Reading an antibody interface with TerB, mutation by mutation

The target is the tellurite resistance protein TerB from Tenacibaculum, or possibly one domain of it. Its site is a mostly helical surface where hydrophobic side chains lie among charged and polar ones.

Target sequence: MTEKKFSKHFYIHIAYLFYSLAMVDKKIEIDEKRKIVAIVERSWLETIENKEVIYETLRSLIKEKITSEEAFQKFKAFVIANKEYFTNDTAKKIIKASHSICEAFASKNKSELILLARIHKLLQTNEA

Starting antibody Fv: VH: QVQLVQSGAEVKKPGSSVKVSCKASGYTFTDYPMHWVRQAPGQGLEWIGYIAPGYDTIEYNQKFKDKATITADESTNTAYMELSSLRSEDTAVYYCARINDYSAYWGQGTLVTVSS VL: DIQMTQSPSTLSASVGDRVTITCSASSSTYYLHWYQQKPGKAPKLLIYTASSRASGVPARFSGSGSGTEFTLTISSLQPDDFATYYCHQMFSFPYTFGQGTKVEVK

Predicted structure:
Amino acid sequence: MTEKKFSKHFYIHIAYLFYSLAMVDKKIEIDEKRKIVAIVERSWLETIENKEVIYETLRSLIKEKITSEEAFQKFKAFVIANKEYFTNDTAKKIIKASHSICEAFASKNKSELILLARIHKLLQTNEA
Amino acid sequence: QVQLVQSGAEVKKPGSSVKVSCKASGYTFTDYPMHWVRQAPGQGLEWIGYIAPGYDTIEYNQKFKDKATITADESTNTAYMELSSLRSEDTAVYYCARINDYSAYWGQGTLVTVSS
Amino acid sequence: DIQMTQSPSTLSASVGDRVTITCSASSSTYYLHWYQQKPGKAPKLLIYTASSRASGVPARFSGSGSGTEFTLTISSLQPDDFATYYCHQMFSFPYTFGQGTKVEVK
């Protein structure tokens, strides 16, 4: 059984996911990206290097004016290509963090709930 | 033991088409995308596109969108790439590959020669 | 499209030499594979995700770099290492390769 290690590539794409959630209604501000980093750090991230990767990625996405949908599609392509990162345990952590971001940035509108449902389907974690 | 076995070499006339197959074994076919990559004689590698059957997703390099059609048959664990309106510059070795962050598995390559 | 530019295009070297090949991306990729290819054969994965050696790859091969600049190093060239080397990004569509670096006998 081969152990899969989380890489810089993985954390970049986690930043794409969290950006897509924060930007589904264009609500992210520069100060609020620090909140995204804090949520991810509390979920399973333990290192300063991972925070800097996420922060740099968020800064780049904001500067390039990437849309919520573009960011989600980038994350989806990464999940499709790299199934080994997305164990049951890792998928549950990502789902929990996604809900936390929606609560921090969103007013529980329809767009955010639809995006959460897409994330659940992509990672194959059902509440049923 | 992941294996990707491609169909044999083809010699085609300009204007015709060719369909290259890639039969996968040793893993769950729908869990991973299948990439197509070409290499013209003496040249480098070019990504053509991929198909991800488990996600109903196909992506193309825009350079090849009017040349290549990528399909898959889940019942035979086989990916296909069809090249249309063949020209001499389409002469190349065509590879299928399963590639991600941790591993790469390549077919043996299929030489397609286009000559009159 | 992210363009991947390798340097040098061709390198003449002797057994025992330290060989360095660079790959420069036109925009940040963070994610890069190195392949070795010998004539008539499919590419073989050497380094994944910029710096991790693939299974069975000798320790003389190492990769480094991030963002837009990446290097492949062979610390002491062996006869089996004369080949063409490609970098490959799978960060953004279309996934692109460098043009290749041929390492040949001096």

All structures and binding outcomes here come from computation, and none is measured. Numbering runs sequentially along each chain. Antibody residues are marked heavy-chain or light-chain, and unmarked residues belong to TerB. Each step mutates the incumbent, the best design so far.

Q: Heavy-chain N100 in CDR-H3 hydrogen-bonds to E84, and light-chain S92 in CDR-L3 to K74. Is heavy-chain N100->Y / light-chain S92->R predicted to improve on the starting design?

A: No, it is a large step backward. The variant has no reliable placement on TerB. Larger side chains may crowd these polar contacts, but neither mutation can be blamed alone.

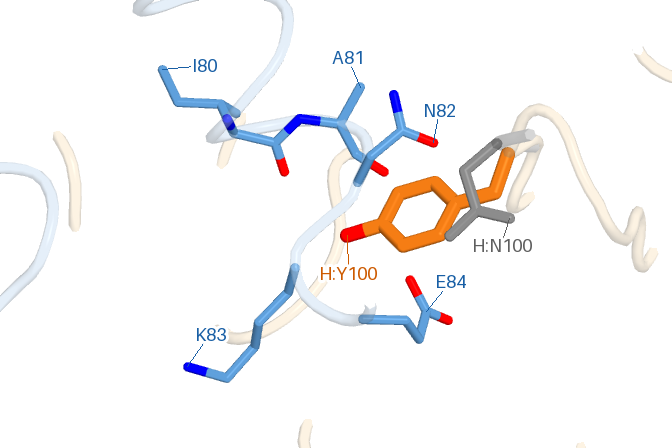
Heavy-chain N100->Y is overlaid on the earlier pose near A81 and E84, with the old side chain gray, the new one orange and target residues blue. Throughout, dashed lines are the polar contacts of just the one model drawn; only those that persist from model to model count as bonds in the text.

Q: Heavy-chain G54 in CDR-H2 and light-chain T29 in CDR-L1 make no lasting contact with TerB. What is the predicted outcome of heavy-chain G54->K / light-chain T29->V?

A: An improvement, and both mutations join the incumbent. The lysine rests against T125 and hydrogen-bonds to the N126 backbone, despite lying near the positive K83. Heavy-chain Y55 gains packing with T125 and a hydrogen bond to N126, while heavy-chain Y32 shifts its packing from E84 to K83. The valine finds no steady partner, so the lysine is the likelier contributor, though it is not tested alone.

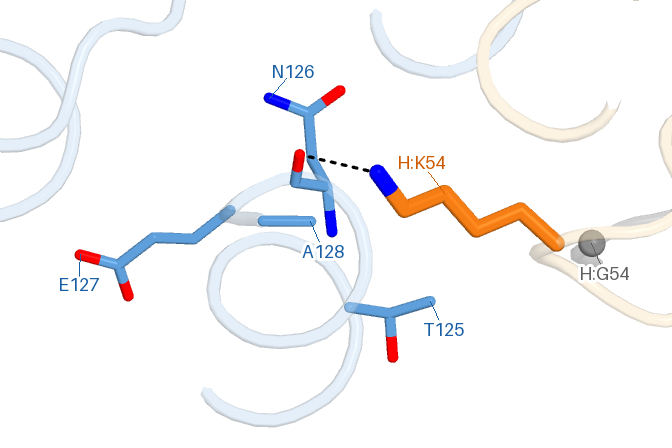
Heavy-chain G54->K is shown with T125, N126 and A128.

Q: Heavy-chain Y32 in CDR-H1 lies against K83 and hydrogen-bonds to E84, while heavy-chain Y102 in CDR-H3 rests on Y85. Is predicted binding preserved, improved or reduced following heavy-chain Y32->N / Y102->L?

A: Reduced. The asparagine holds no contact, the leucine meets E84 instead of Y85, and CDR-H2 loses contacts with T125 and N126. The smaller side chains may lack the reach of the rings.

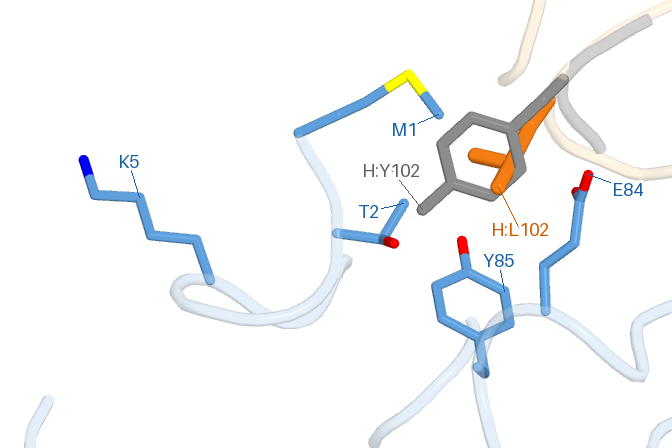
Heavy-chain Y102->L is shown with E84 and Y85.

Q: Heavy-chain T57 in CDR-H2 sits against I80. Should I expect heavy-chain T57->M to leave binding intact, or change it?

A: Expect it to stay about intact, so the incumbent stands. Methionine only grazes I80, and heavy-chain Y55 loses its packing with N126. The longer side chain apparently finds nothing more to cover.

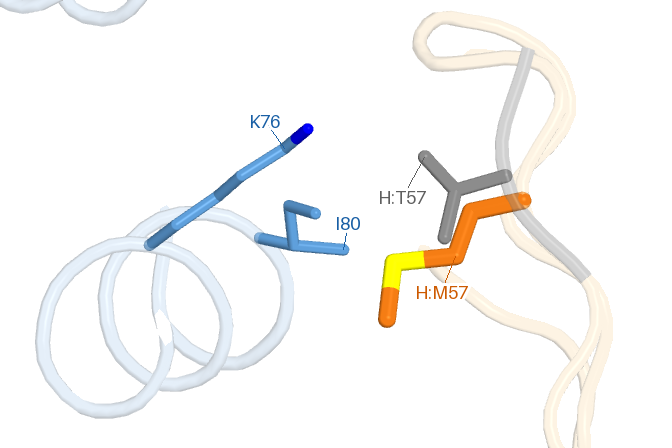
Heavy-chain T57->M is shown with K76 and I80.

Q: Heavy-chain N100 hydrogen-bonds to E84. Is heavy-chain N100->K predicted to improve on the incumbent?

A: No, it is far worse, and no dependable bound arrangement emerges. Lysine might seem a natural partner for glutamate, but size and hydrogen-bond geometry probably matter more here than opposite charge.

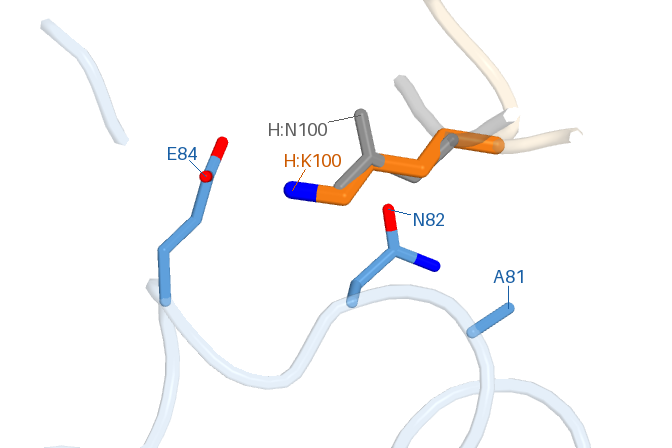
Heavy-chain N100->K is shown with A81, N82 and E84.

Q: Heavy-chain Y32 touches K83 and hydrogen-bonds to E84. What is the computed outcome of heavy-chain Y32->G?

A: A reduction. Glycine gives up both contacts and merely brushes I80. As with the earlier asparagine, the likely cost is losing a ring that both packs and carries a hydroxyl out to the target.

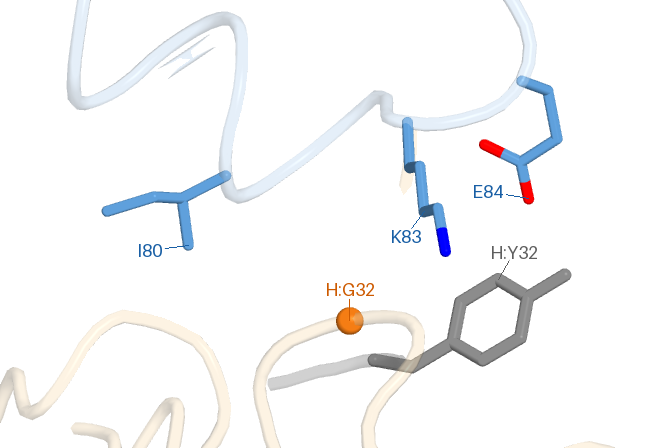
Heavy-chain Y32->G is shown with I80, K83 and E84.

Q: Heavy-chain P33 in CDR-H1 rests on I80, and heavy-chain N100 bonds to E84. Is modelled binding preserved, improved or reduced following heavy-chain P33->W / N100->W?

A: Greatly reduced. The antibody cannot be placed with confidence. Two tryptophans probably overfill this closely fitted region, though their effects cannot be separated.

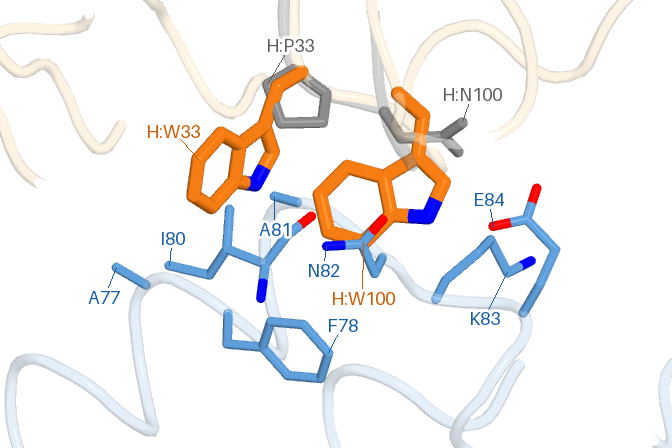
Heavy-chain P33->W / N100->W is overlaid on the earlier pose near I80, A81 and E84.

Q: Heavy-chain Y50 in CDR-H2 makes only glancing contact with I80. Should I expect heavy-chain Y50->L to leave binding intact, or change it?

A: Expect a change, much for the worse, with no trustworthy pose. So faint a contact does not explain this. The ring may support the neighbouring antibody loops.

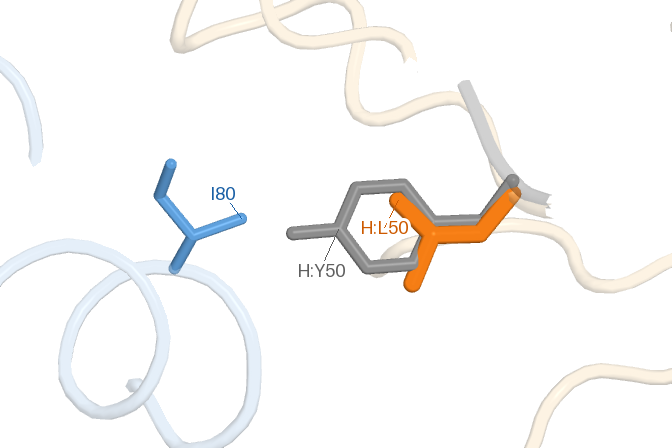
Heavy-chain Y50->L is overlaid on the earlier pose beside I80.

Q: Heavy-chain Y102 leans on Y85. Is heavy-chain Y102->D predicted to improve on the incumbent?

A: No, it is a step backward. Aspartate leaves Y85 and scarcely reaches K4. Heavy-chain K54 gains a hydrogen bond to the T125 backbone, but heavy-chain Y55 stops packing against T125. A short, charged group seems a poor substitute for a ring.

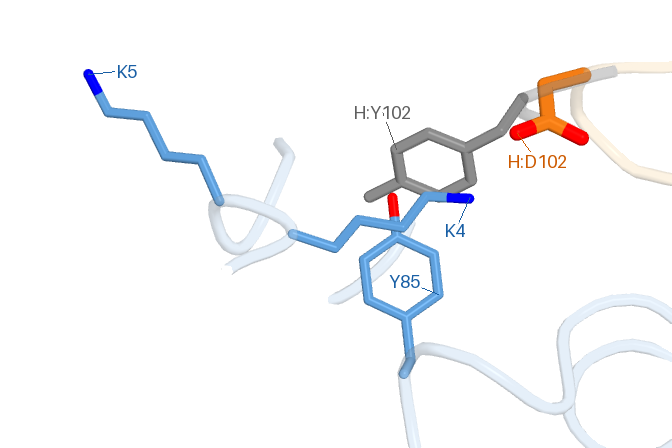
Heavy-chain Y102->D is shown with K4, K5 and Y85.

Q: Heavy-chain D31 in CDR-H1 packs and forms a salt bridge with K83, while light-chain F93 in CDR-L3 covers A77. What is the predicted outcome of heavy-chain D31->P / light-chain F93->Y?

A: A reduction. Proline still touches K83 but cannot pair with its charge, and the new tyrosine only skims A77. Heavy-chain Y55 also loses its hold on T125 and N126. Any of these losses could contribute.

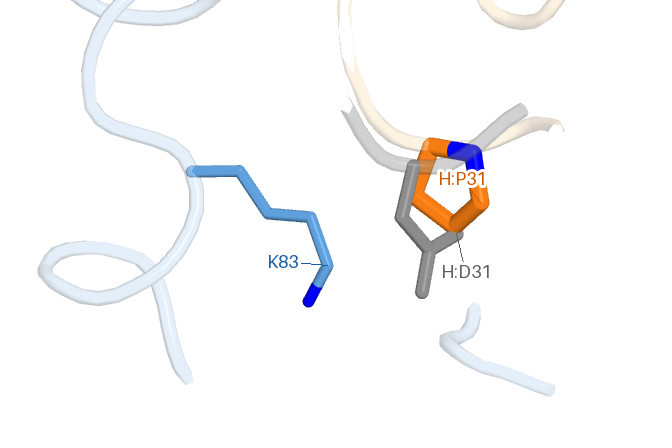
Heavy-chain D31->P is shown with K83.

Q: Heavy-chain Y102 still lies against Y85. Is predicted binding preserved, improved or reduced following heavy-chain Y102->F?

A: Improved, and this becomes the incumbent. Phenylalanine packs against both E84 and Y85, and heavy-chain Y32 regains its packing with E84. Contacts lapse between heavy-chain T57 and I80 and between light-chain F91 and I12. Removing the hydroxyl may let the ring settle more snugly.

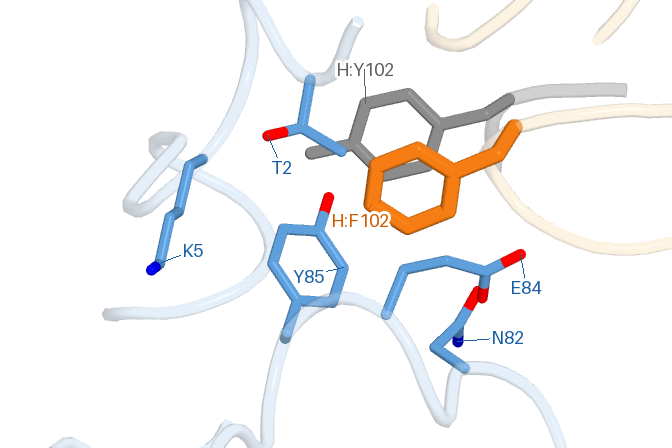
Heavy-chain Y102->F is shown with N82, E84 and Y85.

Q: Heavy-chain D101 in CDR-H3 hydrogen-bonds to H9 and Y85, bonds through its backbone to N82, and packs against N82 and Y85. Should I expect heavy-chain D101->I to leave binding intact, or change it?

A: Expect a large change for the worse. Isoleucine keeps the packing but none of those hydrogen bonds, and neighbouring contacts with A81 and E84 are lost. New packing elsewhere, on I80 and I12, apparently cannot replace the polar network.

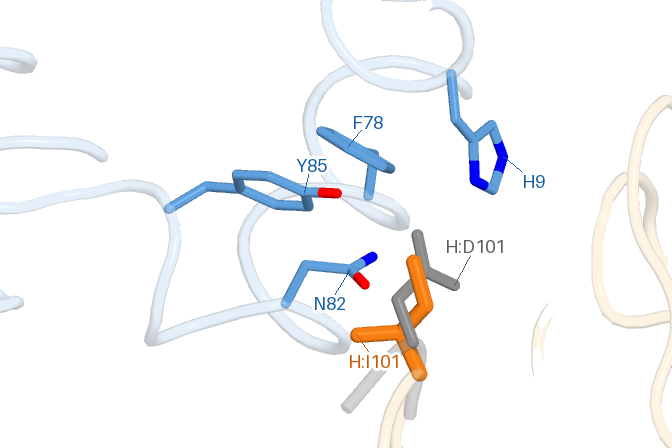
Heavy-chain D101->I is shown with H9, N82 and Y85.

Q: Light-chain F93 sits on A77. Is light-chain F93->T predicted to improve on the incumbent?

A: No, it is roughly equal and is not kept. Threonine makes no persistent contact, which suggests that covering A77 adds little.

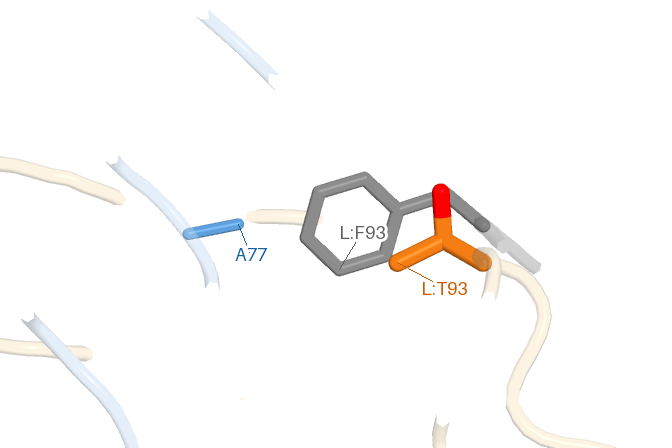
Light-chain F93->T is shown with A77.

Q: Heavy-chain F102 lies against E84 and Y85, and light-chain Y31 in CDR-L1 against K8 and H9. What is the modelled outcome of heavy-chain F102->W / light-chain Y31->W?

A: A reduction. Heavy-chain W102 keeps both partners, while light-chain W31 loses K8 but adds a hydrogen bond to H9. Light-chain F91 gains H9 and I12, and heavy-chain Y32 loses its packing with E84. These mixed changes give no clear explanation, though either larger ring may fit less well.

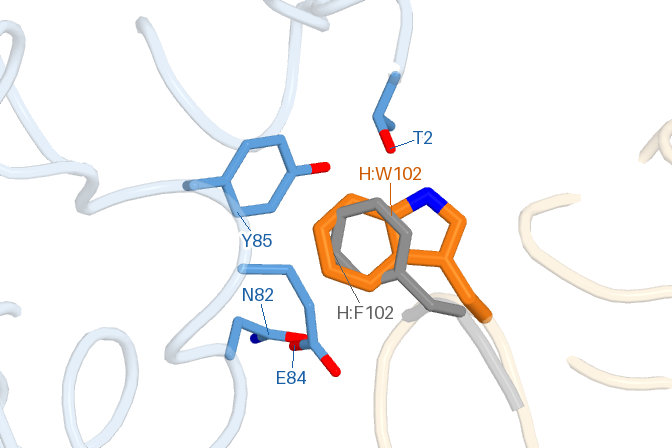
Heavy-chain F102->W is shown with N82, E84 and Y85.

Q: Heavy-chain P33 nestles against I80 and A81. Is predicted binding preserved, improved or reduced following heavy-chain P33->L?

A: Sharply reduced. Leucine retains only A81, and heavy-chain Y32 loses both its hydrogen bond and its packing with E84. New contacts elsewhere with K76 and I12 do not compensate. Proline's compact, rigid ring probably holds CDR-H1 in shape.

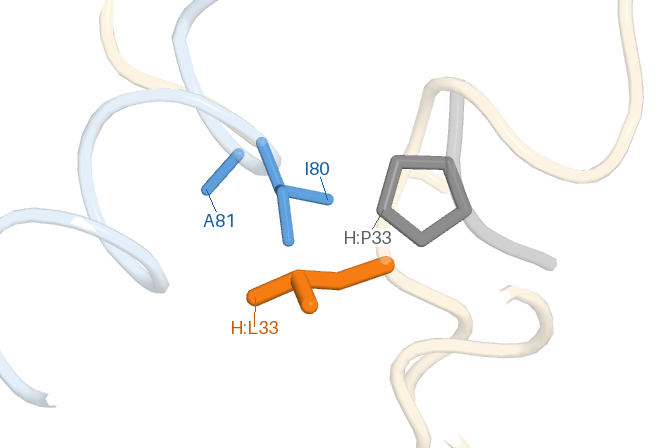
Heavy-chain P33->L is shown with I80 and A81.

The best design carries heavy-chain G54->K / Y102->F and light-chain T29->V. It is predicted to bind far better than the start, with a confidently modelled interface.

Final sequence: VH: QVQLVQSGAEVKKPGSSVKVSCKASGYTFTDYPMHWVRQAPGQGLEWIGYIAPKYDTIEYNQKFKDKATITADESTNTAYMELSSLRSEDTAVYYCARINDFSAYWGQGTLVTVSS VL: DIQMTQSPSTLSASVGDRVTITCSASSSVYYLHWYQQKPGKAPKLLIYTASSRASGVPARFSGSGSGTEFTLTISSLQPDDFATYYCHQMFSFPYTFGQGTKVEVK

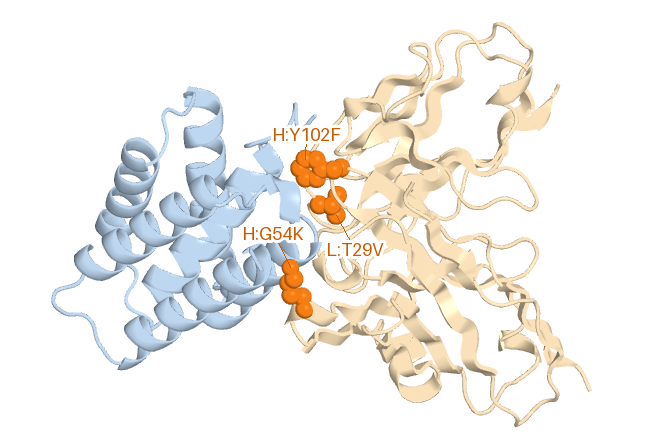
The final complex shows TerB in pale blue and the antibody in pale orange, with the mutated side chains as orange spheres.

The predictions favor a binder that fits closely around the TerB stretch from I80 to Y85. Short polar side chains appear central: heavy-chain N100 bonds to A81 and E84, and heavy-chain D101 to H9, N82 and Y85. Around them, the favored residues are a compact heavy-chain P33 on I80 and A81, a hydrogen-bonding heavy-chain Y32 at E84, and a plain aromatic heavy-chain F102 on E84 and Y85. Heavy-chain Y50 is worth keeping despite its minimal contact.

Further out, heavy-chain K54 and Y55 extend the modelled interface to T125 and its neighbours. Light-chain F91, which is never varied, covers H13, Y16 and K74. Heavy-chain position 57 tolerates methionine, and light-chain position 93 tolerates threonine. The predictions argue against adding bulk at heavy-chain positions 33 and 100, making heavy-chain position 101 hydrophobic, or removing the rings at heavy-chain positions 32, 50 and 102.